Student: The target is the endoribonuclease YbeY: MSPAGLLTRGAEIDIQRVSAAPAVTDAQIIDAVNAALRGRRETAELCVRIVATAEGQALNARYRGRDAATNVLSFPCDPGVAELPLLGDLVLCADVVAAEARAQGKTEADHYRHLIVHGVLHLLGYDHLSDDEAQIMEAAETAILAGLGVADPYAPTIDSTG

The starting minibinder is: MEEIIERIVEVFKRIFGILGSFTPDRYFTRVARALREMSEEERRANIRELQRLLRRIAERHADNPEIQELIREALALLEELLQ

Structure prediction before any mutation:
Amino acid sequence: MSPAGLLTRGAEIDIQRVSAAPAVTDAQIIDAVNAALRGRRETAELCVRIVATAEGQALNARYRGRDAATNVLSFPCDPGVAELPLLGDLVLCADVVAAEARAQGKTEADHYRHLIVHGVLHLLGYDHLSDDEAQIMEAAETAILAGLGVADPYAPTIDSTG
Amino acid sequence: MEEIIERIVEVFKRIFGILGSFTPDRYFTRVARALREMSEEERRANIRELQRLLRRIAERHADNPEIQELIREALALLEELLQ
């Protein structure tokens, strides 16, 4: 075991509420992170940072080249320290999450959990640049969310009839 | 030793802050505690591992003079802790 594994046991999650986001509890955030990590990574250090639109827009512009706020950004840790338990950081924009939850007819808590699972899978190296990659990632998300009691985010109309 | 470890933690927080990490306080506080509590042989092994990792960061960020200076400082502090 590397010295990094000695320093961290399990998941250490730093929740930074720059925006309050009262619709999601710390326990729900922790459960979503742990559900995504289970079976994929034994130890992890990460931050879940919830921000206002201005900070979300600034980060998206700086790191993605888009002049708009987005729902979640994943910041993988520098590959030079892959031996450390530092997985990376997630930044969620509270206002965007709230607006999307309303538009999709879901609770904010469910939407946060979906986006957190999505972001953690990105930090673990999943991607959706091709159709094959998207199918694999979405299947993993759906399975993880089902274990949390969150409805399948990719089949809202069909899911409601089944 | 405690003074040197505290300085190392401060430098690491600055490096990882420039790298965009939001978690340095919690993690590096635990690193400091572990370094104080482990055996001298384990501490030396961990210090050498941290030095290797810092050199890898320096290679990846050769064009960032602030990171280069901070890594140089961190490497020197880690070497002093080995003495």

All structures and changes in binding here are computed, not measured.

The first design is L19Y+A34K+L53K+R56E. What do those residues touch, and how does it fare?

Tutor: Binder L19 grazes target D78, A34 meets target L7, L53 rests on target V81 and L84, and R56 engages target G80 and E83. The design ranks worse, with no reliable placement. Burying lysine or facing E83 with another acid may be responsible.

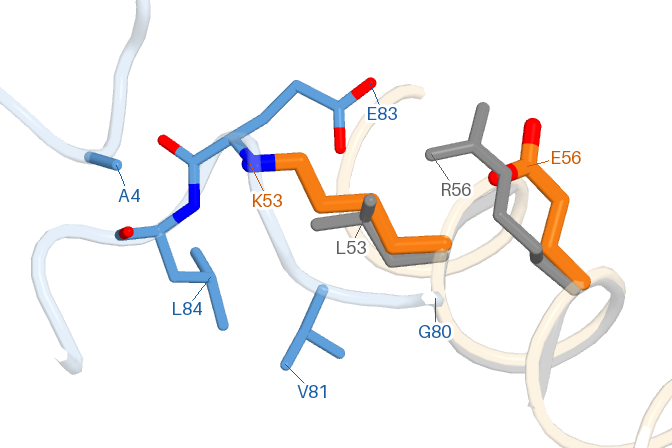
L53K+R56E overlaid on the earlier pose near target V81, E83 and L84, with old side chains gray, new ones orange and target residues blue. Throughout, dashed lines are the polar contacts of just the one model drawn; the discussion ignores those that don't recur across predictions.

Student: What about Y27H in helix 2, where tyrosine lies against target L7, E45, P85 and L86?

Tutor: Predicted affinity is lower, and the binding geometry is uncertain. The smaller, more polar histidine probably covers this largely nonpolar patch poorly.

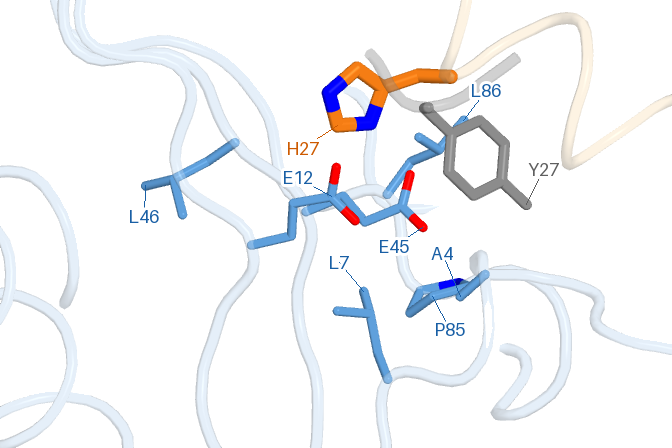
Y27H with target L7, E45, P85 and L86.

Student: And R26Q+R30V+E49N+R60N? The arginines pair with target D14, E45 and D78, respectively, while E49 touches target P3.

Tutor: It is a poorer predicted binder than the start and cannot be placed reliably. Losing three salt bridges to an acidic surface is a plausible cause.

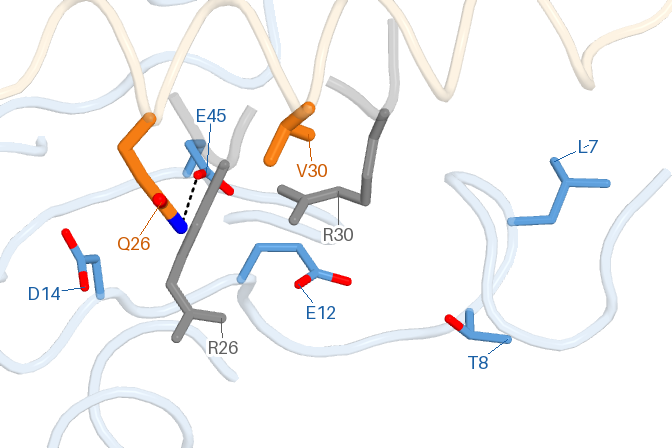
R26Q+R30V near target E12, D14 and E45.

Student: L19R+T23V changes the helix 1 leucine near target D78 and the helix 2 threonine on target L46 and C47. What happens?

Tutor: It ranks better and becomes the current lead. The binder shifts, with R19 skimming target F75 through D78 and V23 adding target E45, C77 and G88 to its contacts. Valine swaps threonine's hydroxyl for a methyl, which may pack better, while arginine may suit the nearby acid. Either could supply the gain.

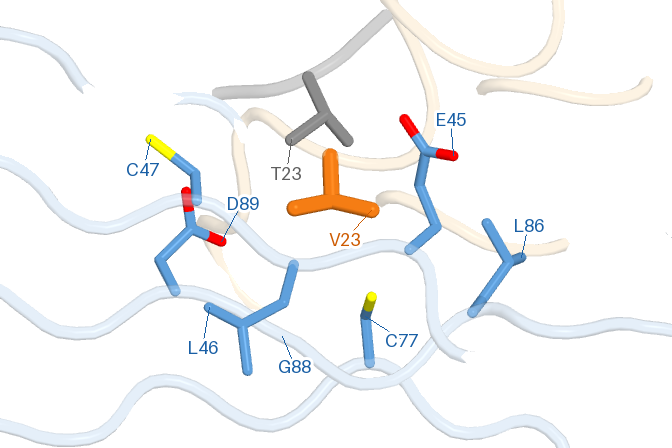
T23V among target E45, L46, C47, C77 and G88.

Student: Building on that, what does E49R do in helix 3, beside target P3?

Tutor: It is predicted to be harmful. Arginine still touches P3, but binder Y27 loses target L7 while gaining a bond to target L6, and binder S21 loses target C77. The cost may be indirect.

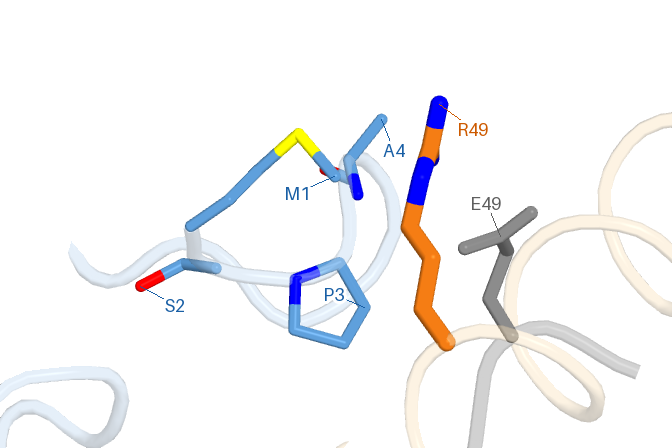
E49R beside target P3 and A4.

Student: How about R30H+R60E? R30 bonds to target G10, E12 and E45, and R60 contacts target G80 and V81.

Tutor: This ranks below the current lead, without a dependable pose. Both mutations remove positive charge and one adds an acid, which probably suits this acidic surface badly.

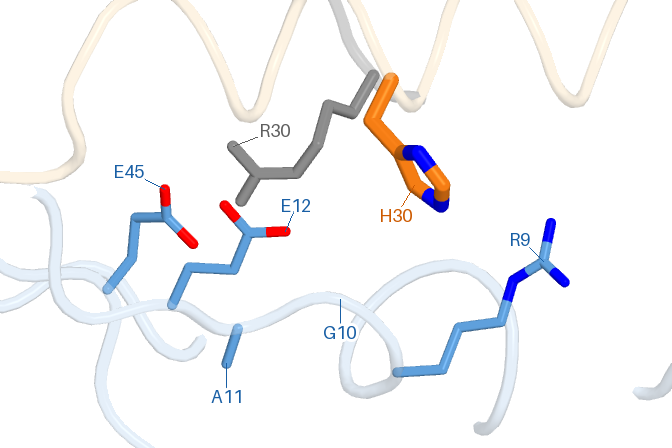
R30H overlaid on the earlier pose near target G10, E12 and E45.

Student: What does F16M+Y27F+R30L+L50V change?

Tutor: F16 sits on target P79, L84 and L86. Y27 hydrogen-bonds to the backbone of target L7, a residue L50 also touches, and R30 pairs with target E12 and E45. Predicted affinity is far lower, and no clear pose emerges. Losing the tyrosine hydroxyl and arginine charge may matter, as may reduced packing.

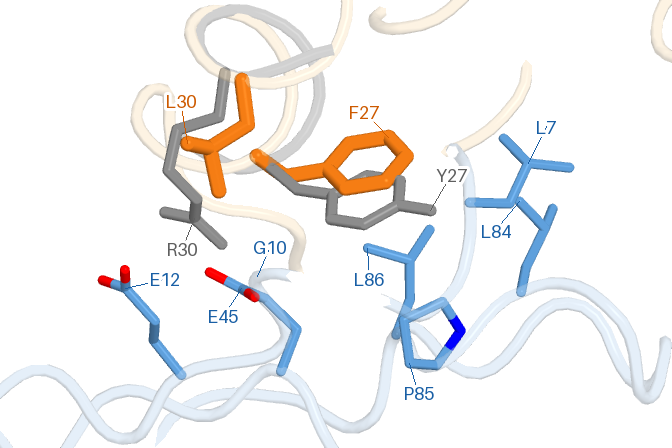
Y27F+R30L overlaid on the earlier pose near target L7, E12, E45 and L86.

Student: And G17E+F22W+P24Q+R60N? G17 has no steady partner, F22 makes a backbone hydrogen bond with target D89, P24 touches target C77, and R60 meets target G80 and V81.

Tutor: This is a far better predicted binder, and all four mutations carry forward. In a shifted pose, W22 keeps the backbone bond and spreads across target C47, R49, L59, F75, D89 and V91. Q24 hydrogen-bonds to both backbone and side chain of target D78, which now forms a salt bridge with binder R19. E17 gains a backbone bond with target Y63, and N60 rests on target P79. The broad indole and new hydrogen bonds are likely contributors, though their shares cannot be separated.

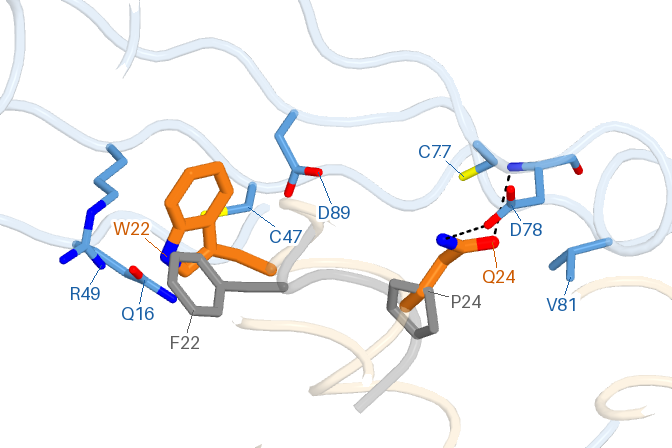
F22W+P24Q with target C47, R49, C77, D78 and D89.

Student: R52E reverses a helix 3 charge that pairs with target E83. What follows?

Tutor: Predicted affinity is higher, making this the current lead. E52 has no steady target partner, so the contacts do not explain the gain.

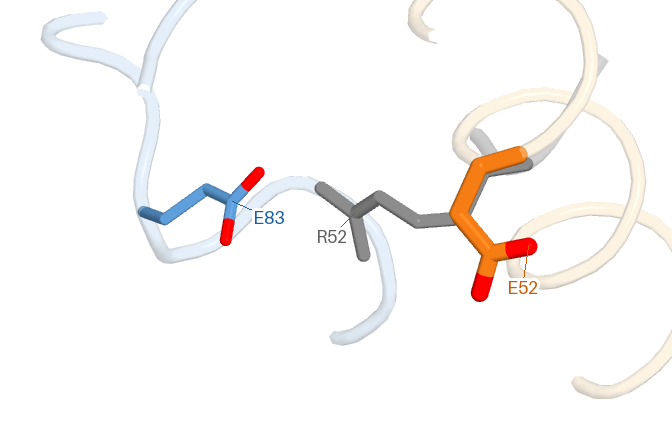
R52E beside target E83.

Student: What of N46E+R56K? N46 touches target P3 and bonds to the backbone of target A4, while R56 meets target G80 and pairs with target E83.

Tutor: The pair ranks worse. E46 disengages, and K56 keeps G80 but loses the salt bridge. Glutamate's side chain cannot donate a hydrogen bond as asparagine's can, and lysine has less reach than arginine, so either could be responsible.

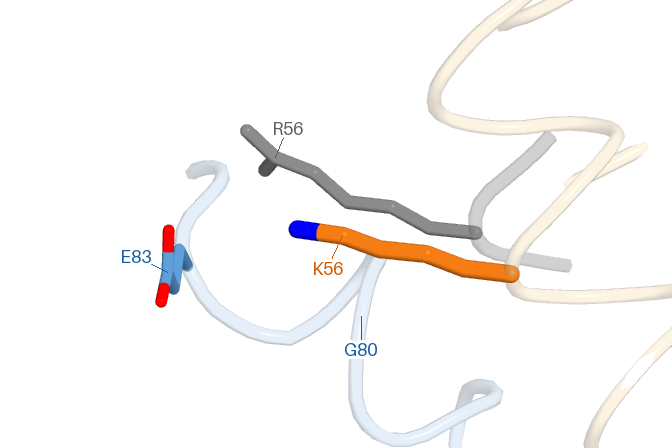
R56K with target G80 and E83.

Student: Q24H replaces the glutamine that touches target C77 and bonds to target D78. How does it do?

Tutor: It ranks far worse, with no trustworthy placement. Histidine's rigid ring probably cannot reproduce the hydrogen bonds of the longer, flexible amide.

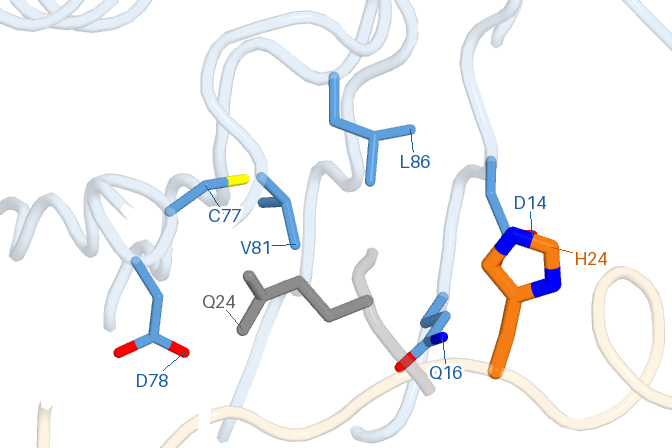
Q24H overlaid on the earlier pose near target C77, D78 and V81.

Student: And R19F+S21H+W22F+N46E? R19 bonds to target P76 and D78, S21 grazes target D89, W22 covers the patch around target F75, and N46 meets target P3 and A4.

Tutor: Together they are predicted to be very harmful. H21 gains target P76 and C77, but F19 only brushes target Y63, E46 disengages, and F22 no longer reaches target L59, F75 or V91. The smaller ring and lost polar bonds probably outweigh the new contacts.

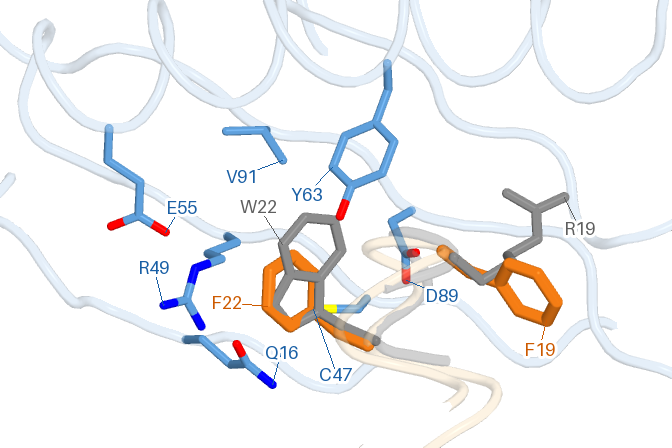
R19F+W22F near target C47, R49, Y63, D89 and V91.

Student: E49 touches target P3 and sits near the like charge of target E83. What does E49K do?

Tutor: Predicted affinity is much lower. Lysine leaves P3 and only grazes target L7. Relieving repulsion sounds attractive, but arginine also ranks worse here, and the contacts do not explain so large a drop.

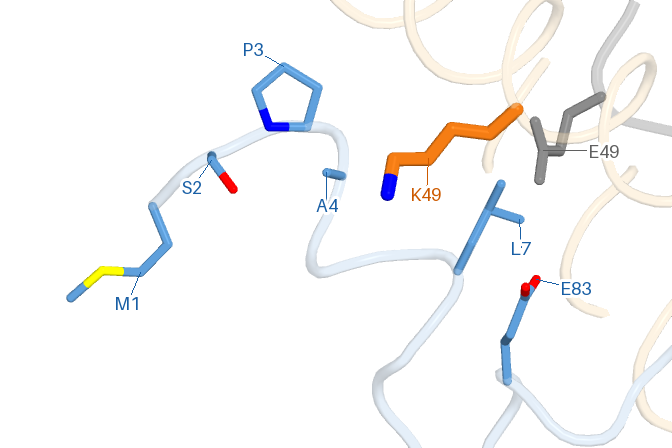
E49K near target P3, L7 and E83.

Student: How does W22P+R56K fare, changing the tryptophan on target F75 and D89 and the arginine paired with target E83?

Tutor: It is a far poorer predicted binder, with an unresolved pose. Proline lacks both the indole and a backbone NH, so it could disrupt packing and hydrogen bonding together, although R56K may contribute.

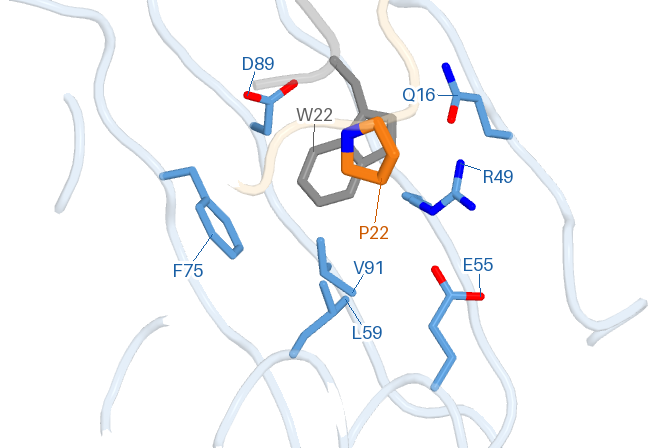
W22P overlaid on the earlier pose near target R49, L59, F75, D89 and V91.

Student: What about R30Y, where arginine forms a salt bridge with target E45?

Tutor: The design ranks far worse and has no reliable pose. Neutral tyrosine cannot form that bridge. A need for positive charge would also fit the losses with valine, histidine and leucine here, though those come with other mutations.

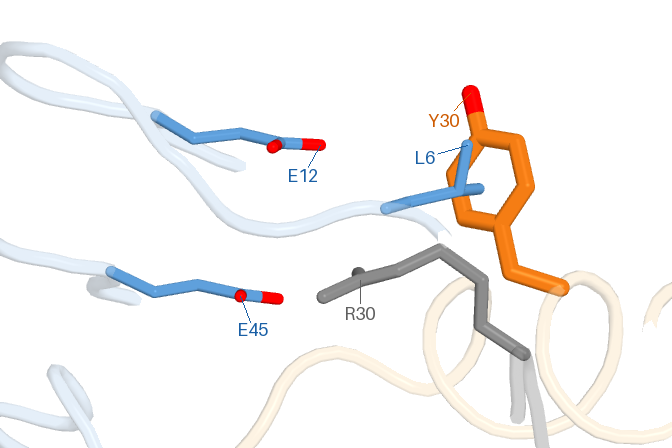
R30Y overlaid on the earlier pose near target E12 and E45.

Student: And V23K? Valine nestles against target E45, L46, G88 and D89, with a backbone bond to D89.

Tutor: It is predicted to be strongly harmful, and its placement is uncertain. Despite the nearby acids, a long, charged side chain probably fits badly in this close-packed spot.

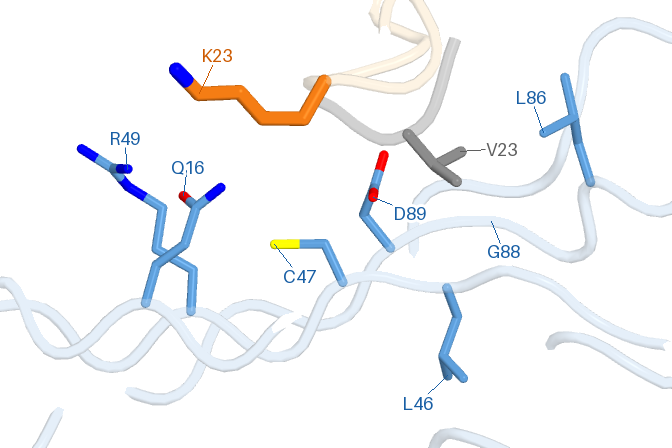
V23K overlaid on the earlier pose near target L46, G88 and D89.

Student: Which design is best overall?

Tutor: The one carrying G17E+L19R+F22W+T23V+P24Q+R52E+R60N, a far better predicted binder than the start, with a confidently modelled interface: MEEIIERIVEVFKRIFEIRGSWVQDRYFTRVARALREMSEEERRANIRELQELLRRIAENHADNPEIQELIREALALLEELLQ

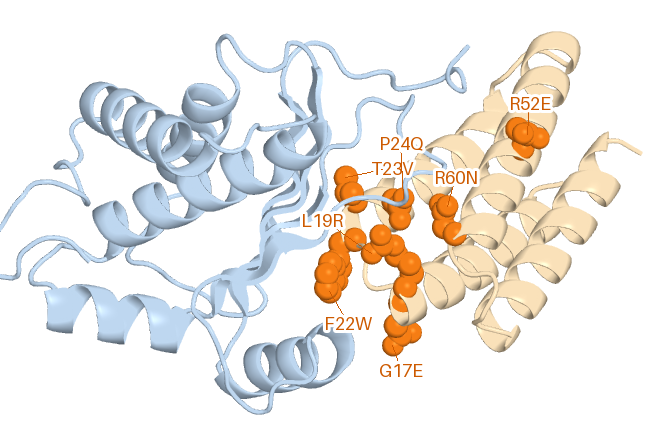
The final complex, with the target pale blue, the binder pale orange and side chains that differ from the start as orange spheres.

Student: What does this target want from a binder?

Tutor: The predictions favor an interface centered on binder helix 2. They prefer a broad tryptophan at 22 reaching target L59, F75 and V91, a compact valine at 23, and backbone bonds from both to target D89. They also favor glutamine at 24 for hydrogen bonds to target D78, tyrosine at 27 against target L84 and L86, and arginine at 30 facing target E45. Binder R19, R26, N46 and R56 appear to add polar support, though that evidence comes from combined mutations.

They disfavor smaller rings at 22, histidine at 24 or 27, and removing the charge at 30. Positive charge needs careful placement even on this acidic surface: lysine at 23 and either lysine or arginine at 49 lower predicted affinity, while glutamate ranks above arginine at 52.